Interviewer: The target is the addiction module antitoxin from Hyphomicrobiales.

Target sequence: MDSKLPAVHPGEILREEYLVPFEIDPSQLASTLKVPSEDIDLLIKEATPISAELALKLAKYFRTSPEFWMHMQASYDLKTQAAAMKAELDKIPEIEAA

Starting minibinder: PGKLMRRIVPHFTKEEQAELRRLVQAAEQDPHNLGVLIELLKRLAKRDGSDALQDVADELADMFNKAETPEELQRALEFALRLFGPQ

A model of the two together, with the target as the first chain:
């Protein structure tokens, strides 16, 4: 899917909309959620996709749905990958009225 | 405003930005007005092809539609204010 707006990683949402304004230290969040601190650090640096486990824990803690986090990740992945592989995709034929 | 607002809202027209501000204010006065805000967000997300805005609109709609208590409705409002309200 093509969009003129920037791709938004769920790590950006966690960092900018939750951790910064609530003044939550990433290591304290990791301790509270009982996840390795590396998992939070990599996510907020946008260096790793969010896992389903982490999405469930963030949803519980911040009172969102877990689907919010997972859908944001899927949207980010599809937007960034579609741009990177457009020429390859254009070469794939459609199955239907062939 | 949150990071999402800083990266997405500048692509709206001045009229749309004003409408967004009015609908956020209406929801602050009465969270039952969130339905109108949600419809604006869905329309803009579809027009611009914004997956992120669509994901936000869908989450807000889910929270709003499932709210059965004033506290749950307030949570939906707080989510909307986090992303679209004044900071």
């Amino acid at each position: 899917m093509d969009s003129k707006l920037p791709a938004v990683h769920p790590g950006e949402i966690l960092r900018e909309e939750y951790l910064v304004p609530f003044e939550i230290d990433p290591s304290q969040l990791a301790s509270t959620l009982k996840v390795p601190s590396e998992d939070i650090d990599l996510l907020i640096k946008e260096a790793t996709p969010i896992s389903a486990e982490l999405a469930l824990k963030l949803a519980k803690y911040f009172r969102t749905s877990p689907e919010f986090w997972m859908h944001m990740q899927a949207s980010y992945d599809l937007k960034t990958q579609a741009a990177a592989m457009k020429a390859e995709l254009d070469k794939i034929p459609e199955i239907e009225a062939a | 405003p949150g990071k999402l607002m800083r990266r997405i809202v500048p692509h709206f027209t001045k009229e749309e930005q004003a409408e967004l501000r009015r609908l956020v204010q209406a929801a602050e006065q009465d969270p039952h007005n969130l339905g109108v805000l949600i419809e604006l967000l869905k329309r803009l997300a579809k027009r611009d092809g914004s997956d992120a805005l669509q994901d936000v609109a869908d989450e807000l709609a889910d929270m709003f539609n499932k709210a059965e208590t004033p506290e749950e409705l307030q949570r939906a409002l707080e989510f909307a204010l986090r992303l679209f309200g004044p900071q």

Designer: Every structure here, and every gain, loss or neutral effect, is computed rather than measured.

Interviewer: Does the binder edit R7K hurt binding?

Designer: No, predicted binding is essentially unchanged. In helix 1, lysine keeps arginine's salt bridge to target E12 and contact with P6, losing only an apparently dispensable hydrogen bond to the A7 backbone. The starting design remains the template, our running best.

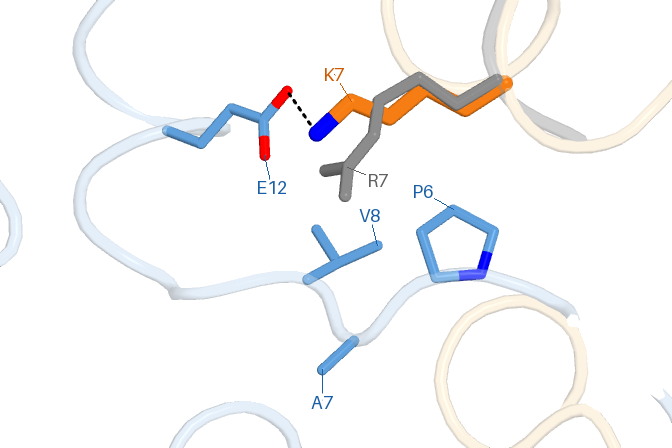
R7K beside target P6, A7 and E12, with the old side chain gray, the new one orange and target residues blue. These views use one predicted model apiece and draw its polar contacts as dashes; some don't hold up in repeat predictions, and the text doesn't count them.

Interviewer: Does the E59L and L83H mutant gain or lose affinity?

Designer: It loses predicted affinity. Binder E59, in helix 4, hydrogen-bonds to target S65, while L83, in helix 5, rests against target E17. Leucine cannot make those side-chain bonds, but the mutant has no reliable placement, so the cause is uncertain.

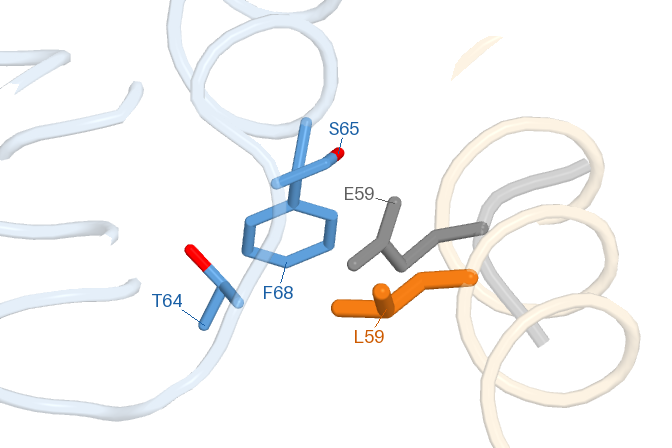
E59L beside target T64, S65 and F68.

Interviewer: Does F79Y improve recognition of the target?

Designer: No, predicted recognition worsens sharply. Binder F79, in helix 5, lies against target F68. The added hydroxyl may be costly to bury there, though there is no trustworthy model of this complex.

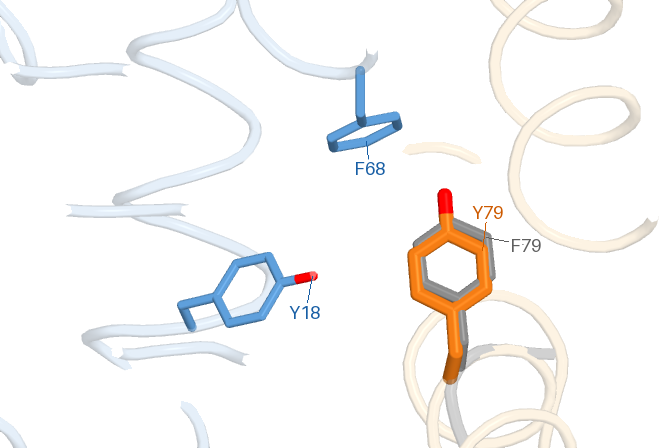
F79Y beside target Y18 and F68.

Interviewer: Say what M63W with R75E does to the interaction.

Designer: It is predicted to loosen it. Binder M63, in helix 4, grazes target R63, and binder R75, in helix 5, puts a positive charge beside that same arginine. Reversing the charge looks sensible, but the mutant's position is unresolved and the edits cannot be judged separately.

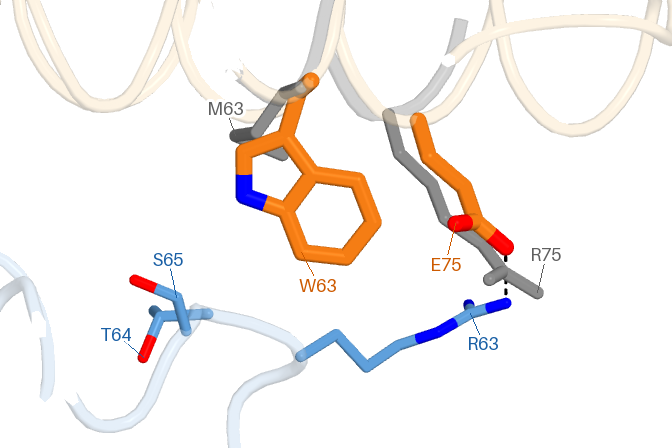
R75E and M63W beside target R63, T64 and S65.

Interviewer: How does R75N alone alter recognition?

Designer: Predicted recognition improves greatly, and this becomes the template. Asparagine stays against target R63 and hydrogen-bonds to its backbone, probably also relieving repulsion. Binder E78 gains a salt bridge to that arginine, and binder M63 settles against target T64.

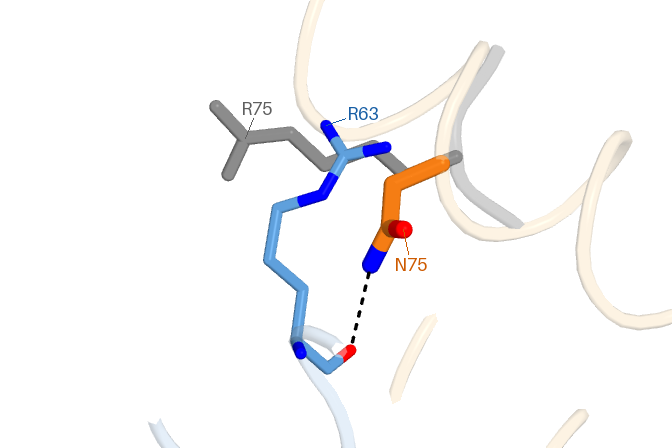
R75N beside target R63.

Interviewer: Would D48V with L83F count as affinity-maturing?

Designer: Yes, predicted affinity rises greatly, and both edits join the template. In helix 3, valine gives up aspartate's salt bridge to target K4, the backbone bond to S3 and most contact with L5. Phenylalanine keeps target E17 and also reaches I13. That hydrophobic contact may outweigh the losses, but neither edit is isolated.

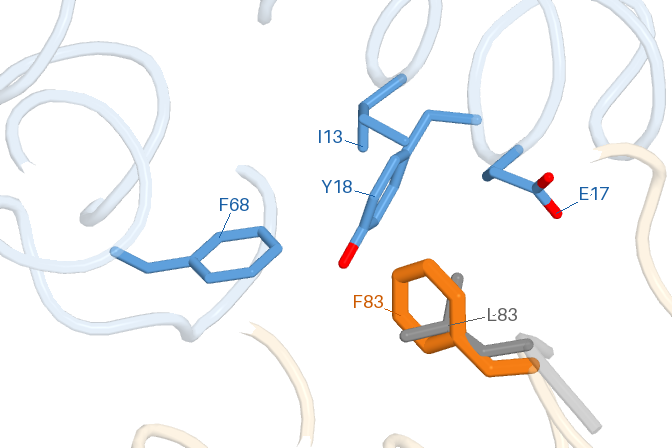
L83F beside target I13, E17, Y18 and F68.

Interviewer: Does E59F with F83R hurt binding?

Designer: Yes, predicted binding suffers badly. The binder loses the carboxylate that bonds to target S65, and a charge replaces the ring against target I13. Either could be harmful, but the new contacts cannot be modelled reliably.

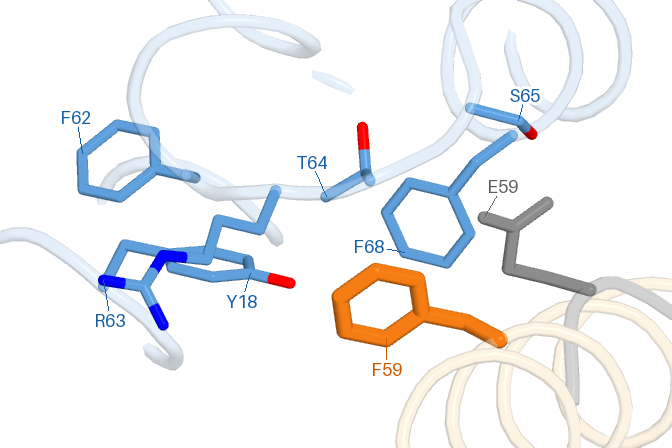
E59F beside target T64, S65 and F68.

Interviewer: Tell me whether the E59L and M63Y mutant gains or loses affinity.

Designer: It loses predicted affinity. Leucine touches target T64 and F68 but drops the S65 hydrogen bonds. Tyrosine leaves target T64 to bond with the R63 backbone, while binder N75 loses its bond there. The new contacts seem a poor exchange.

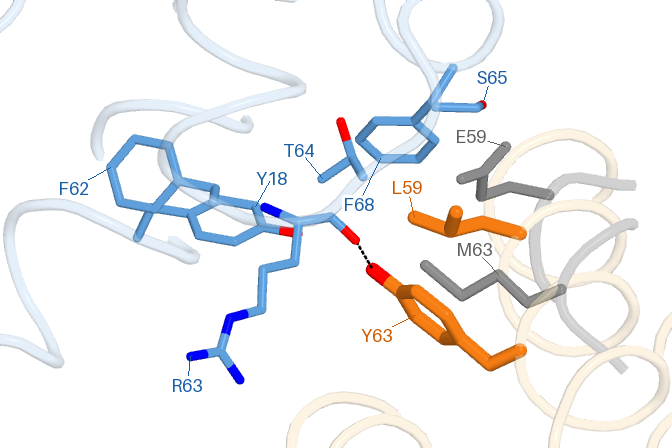
E59L and M63Y beside target R63, T64, S65 and F68.

Interviewer: Does D55I with V56I improve recognition?

Designer: Yes, predicted recognition improves, and both helix 4 edits enter the template. Binder I55 gives up a hydrogen bond to target S75, keeps H71 and M72, and adds F68. Binder I56 touches F68, as valine does. Together they plausibly suit this largely nonpolar patch better.

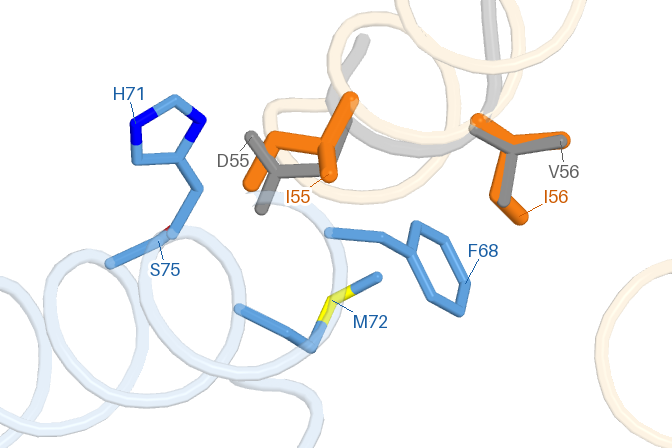
D55I and V56I beside target F68, H71, M72 and S75.

Interviewer: What does I55F with R82Y do to the interaction?

Designer: It loosens the modelled interaction greatly. Phenylalanine extends to target V8 and S75, but in helix 5, tyrosine keeps only F22 of arginine's target partners, losing E17 and Y18. Binder K3 also loses its salt bridge to target E16. The larger ring at 55 may shift the binder, or the lost charge may matter.

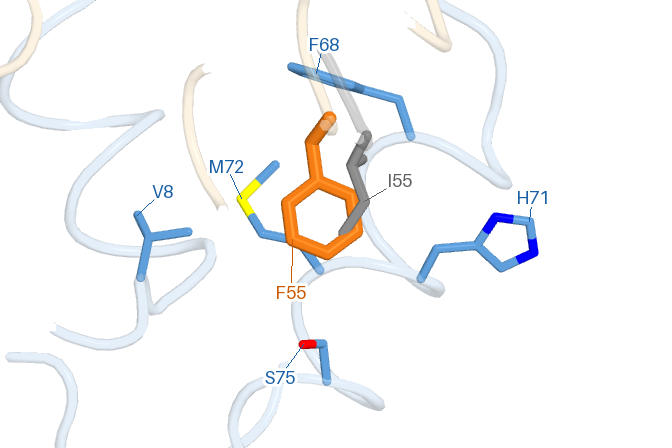
I55F beside target V8, F68, H71, M72 and S75.

Interviewer: How does K3R with I56K alter recognition?

Designer: Predicted recognition becomes far worse. In helix 1, arginine loses the salt bridge to target E16 and approaches the positive R15. Binder K56 pairs with target E17 but brings charge against F68, and binder F83 loses target I13 and E17. Both charges may be poorly placed.

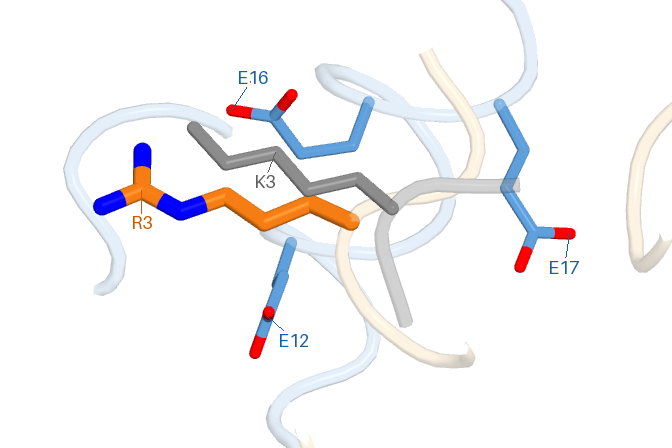
K3R beside target E12, E16 and E17.

Interviewer: Would I55E with F79W be affinity-maturing?

Designer: No, it erodes predicted affinity. Glutamate restores the hydrogen bond to target S75 but leaves F68. Tryptophan keeps target T64 and F68 and bonds to Y18. Meanwhile, binder N75 and F83 lose target R63 and I13 respectively, which may outweigh the new bonds.

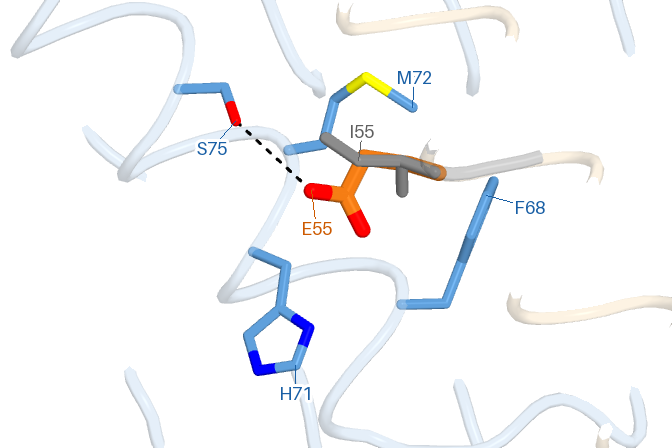
I55E beside target F68, H71, M72 and S75.

Interviewer: Does K3M with I8W hurt binding?

Designer: No, predicted binding is about the same, so the template stays. Methionine still touches target E16, without the salt bridge, while tryptophan gives helix 1 a contact with target L5 that isoleucine lacks. These effects may be small, or may cancel.

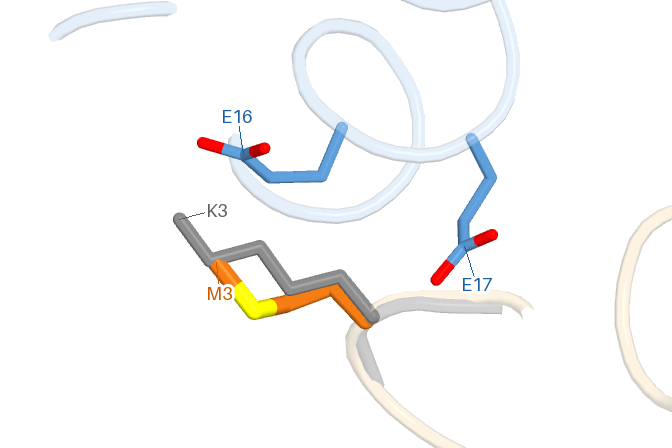
K3M beside target E16 and E17.

Interviewer: Does the L4P and R82W mutant gain or lose affinity?

Designer: It loses predicted affinity heavily. Proline meets target I13, E16 and E17, but lacks leucine's V8 contact and backbone hydrogen bond to E17. It has no amide hydrogen to donate and may disturb helix 1. Tryptophan keeps target Y18 and F22 but leaves E17, so either edit could contribute.

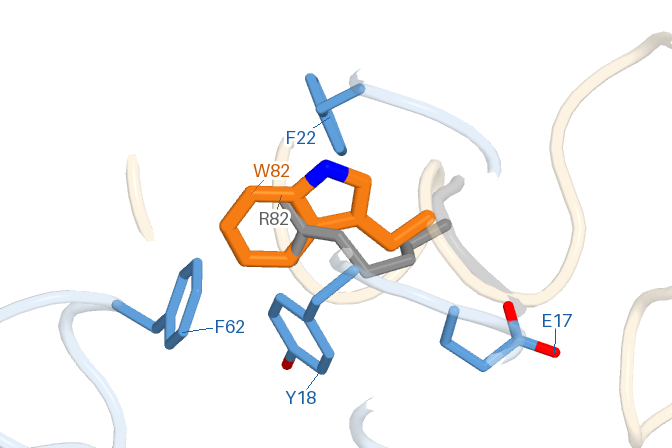
R82W beside target E17, Y18 and F22.

Interviewer: Does A52L confer improved recognition?

Designer: No, predicted recognition worsens. In helix 4, leucine meets the same target residues as alanine, V8 and M72. However, binder L4 moves off V8 and binder I56 loses target F68, suggesting that the extra bulk displaces nearby contacts.

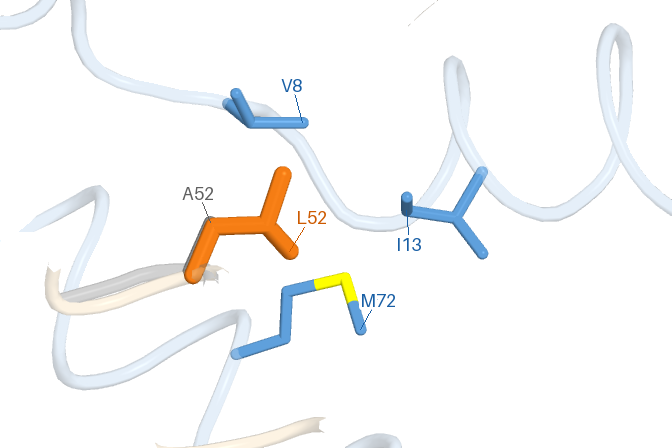
A52L beside target V8, I13 and M72.

Interviewer: Say what E59L with F83M does to the interaction.

Designer: It is predicted to loosen it greatly. Leucine lies against target T64, S65 and F68 without glutamate's hydrogen bonds, and methionine keeps target E17 but misses I13. The binder probably weakens a polar anchor and a hydrophobic one together.

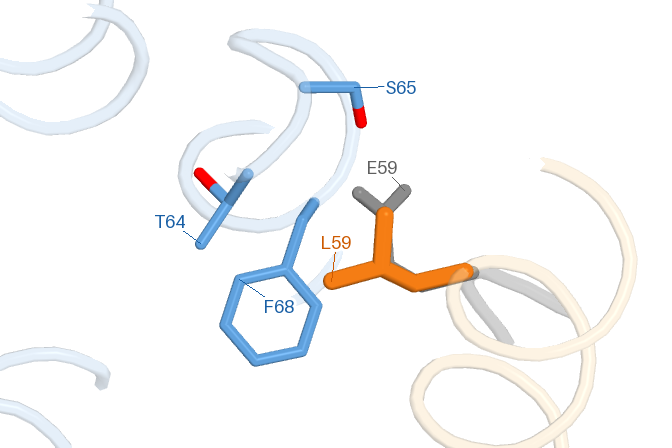
E59L beside target T64, S65 and F68.

Interviewer: How does G49W with F79Y alter recognition?

Designer: Predicted recognition worsens. Tryptophan replaces a loop glycine with no stable contact and reaches target M1 and S3. Tyrosine loses target T64 and only skims Y18 and F68. Since F79Y alone harms the starting design, it is the likelier cause.

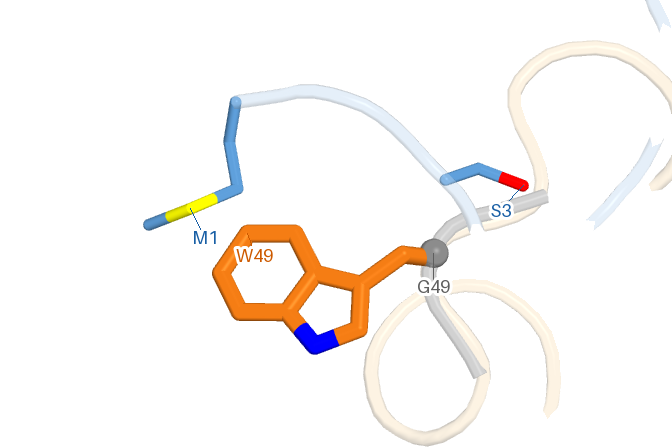
G49W beside target M1 and S3.

Interviewer: Which design ranks best overall?

Designer: The template carrying D48V, D55I, V56I, R75N and L83F, predicted to bind far better than the start.

Its sequence: PGKLMRRIVPHFTKEEQAELRRLVQAAEQDPHNLGVLIELLKRLAKRVGSDALQIIADELADMFNKAETPEELQNALEFALRFFGPQ

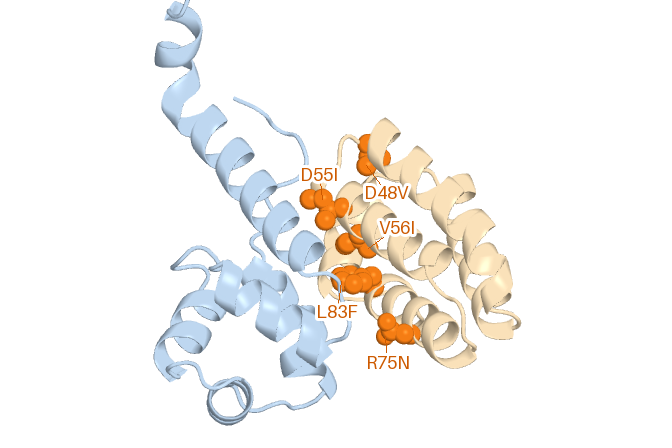
The final complex, with the target pale blue, the binder pale orange and side chains that differ from the start as orange spheres.

Interviewer: What does this target want from a binder?

Designer: The predictions favor a closely fitted hydrophobic centre: binder I55, I56 and F79 around target F68, binder F83 against target I13, and a small alanine at 52 beside target V8 and M72.

Around that centre, they favor glutamate at 59 bonding to target S65 and neutral asparagine at 75 beside target R63. Binder L4 and R82 engage target E17, and either arginine or lysine at 7 pairs with target E12.

They disfavor arginine at binder position 75, extra bulk at 52 and a hydroxyl on the ring at 79. Less certainly, because those edits come in pairs, they also disfavor hydrophobic replacements at 59, charge at 55, 56 or 83, aromatic rings at 55 or 82, and proline at 4.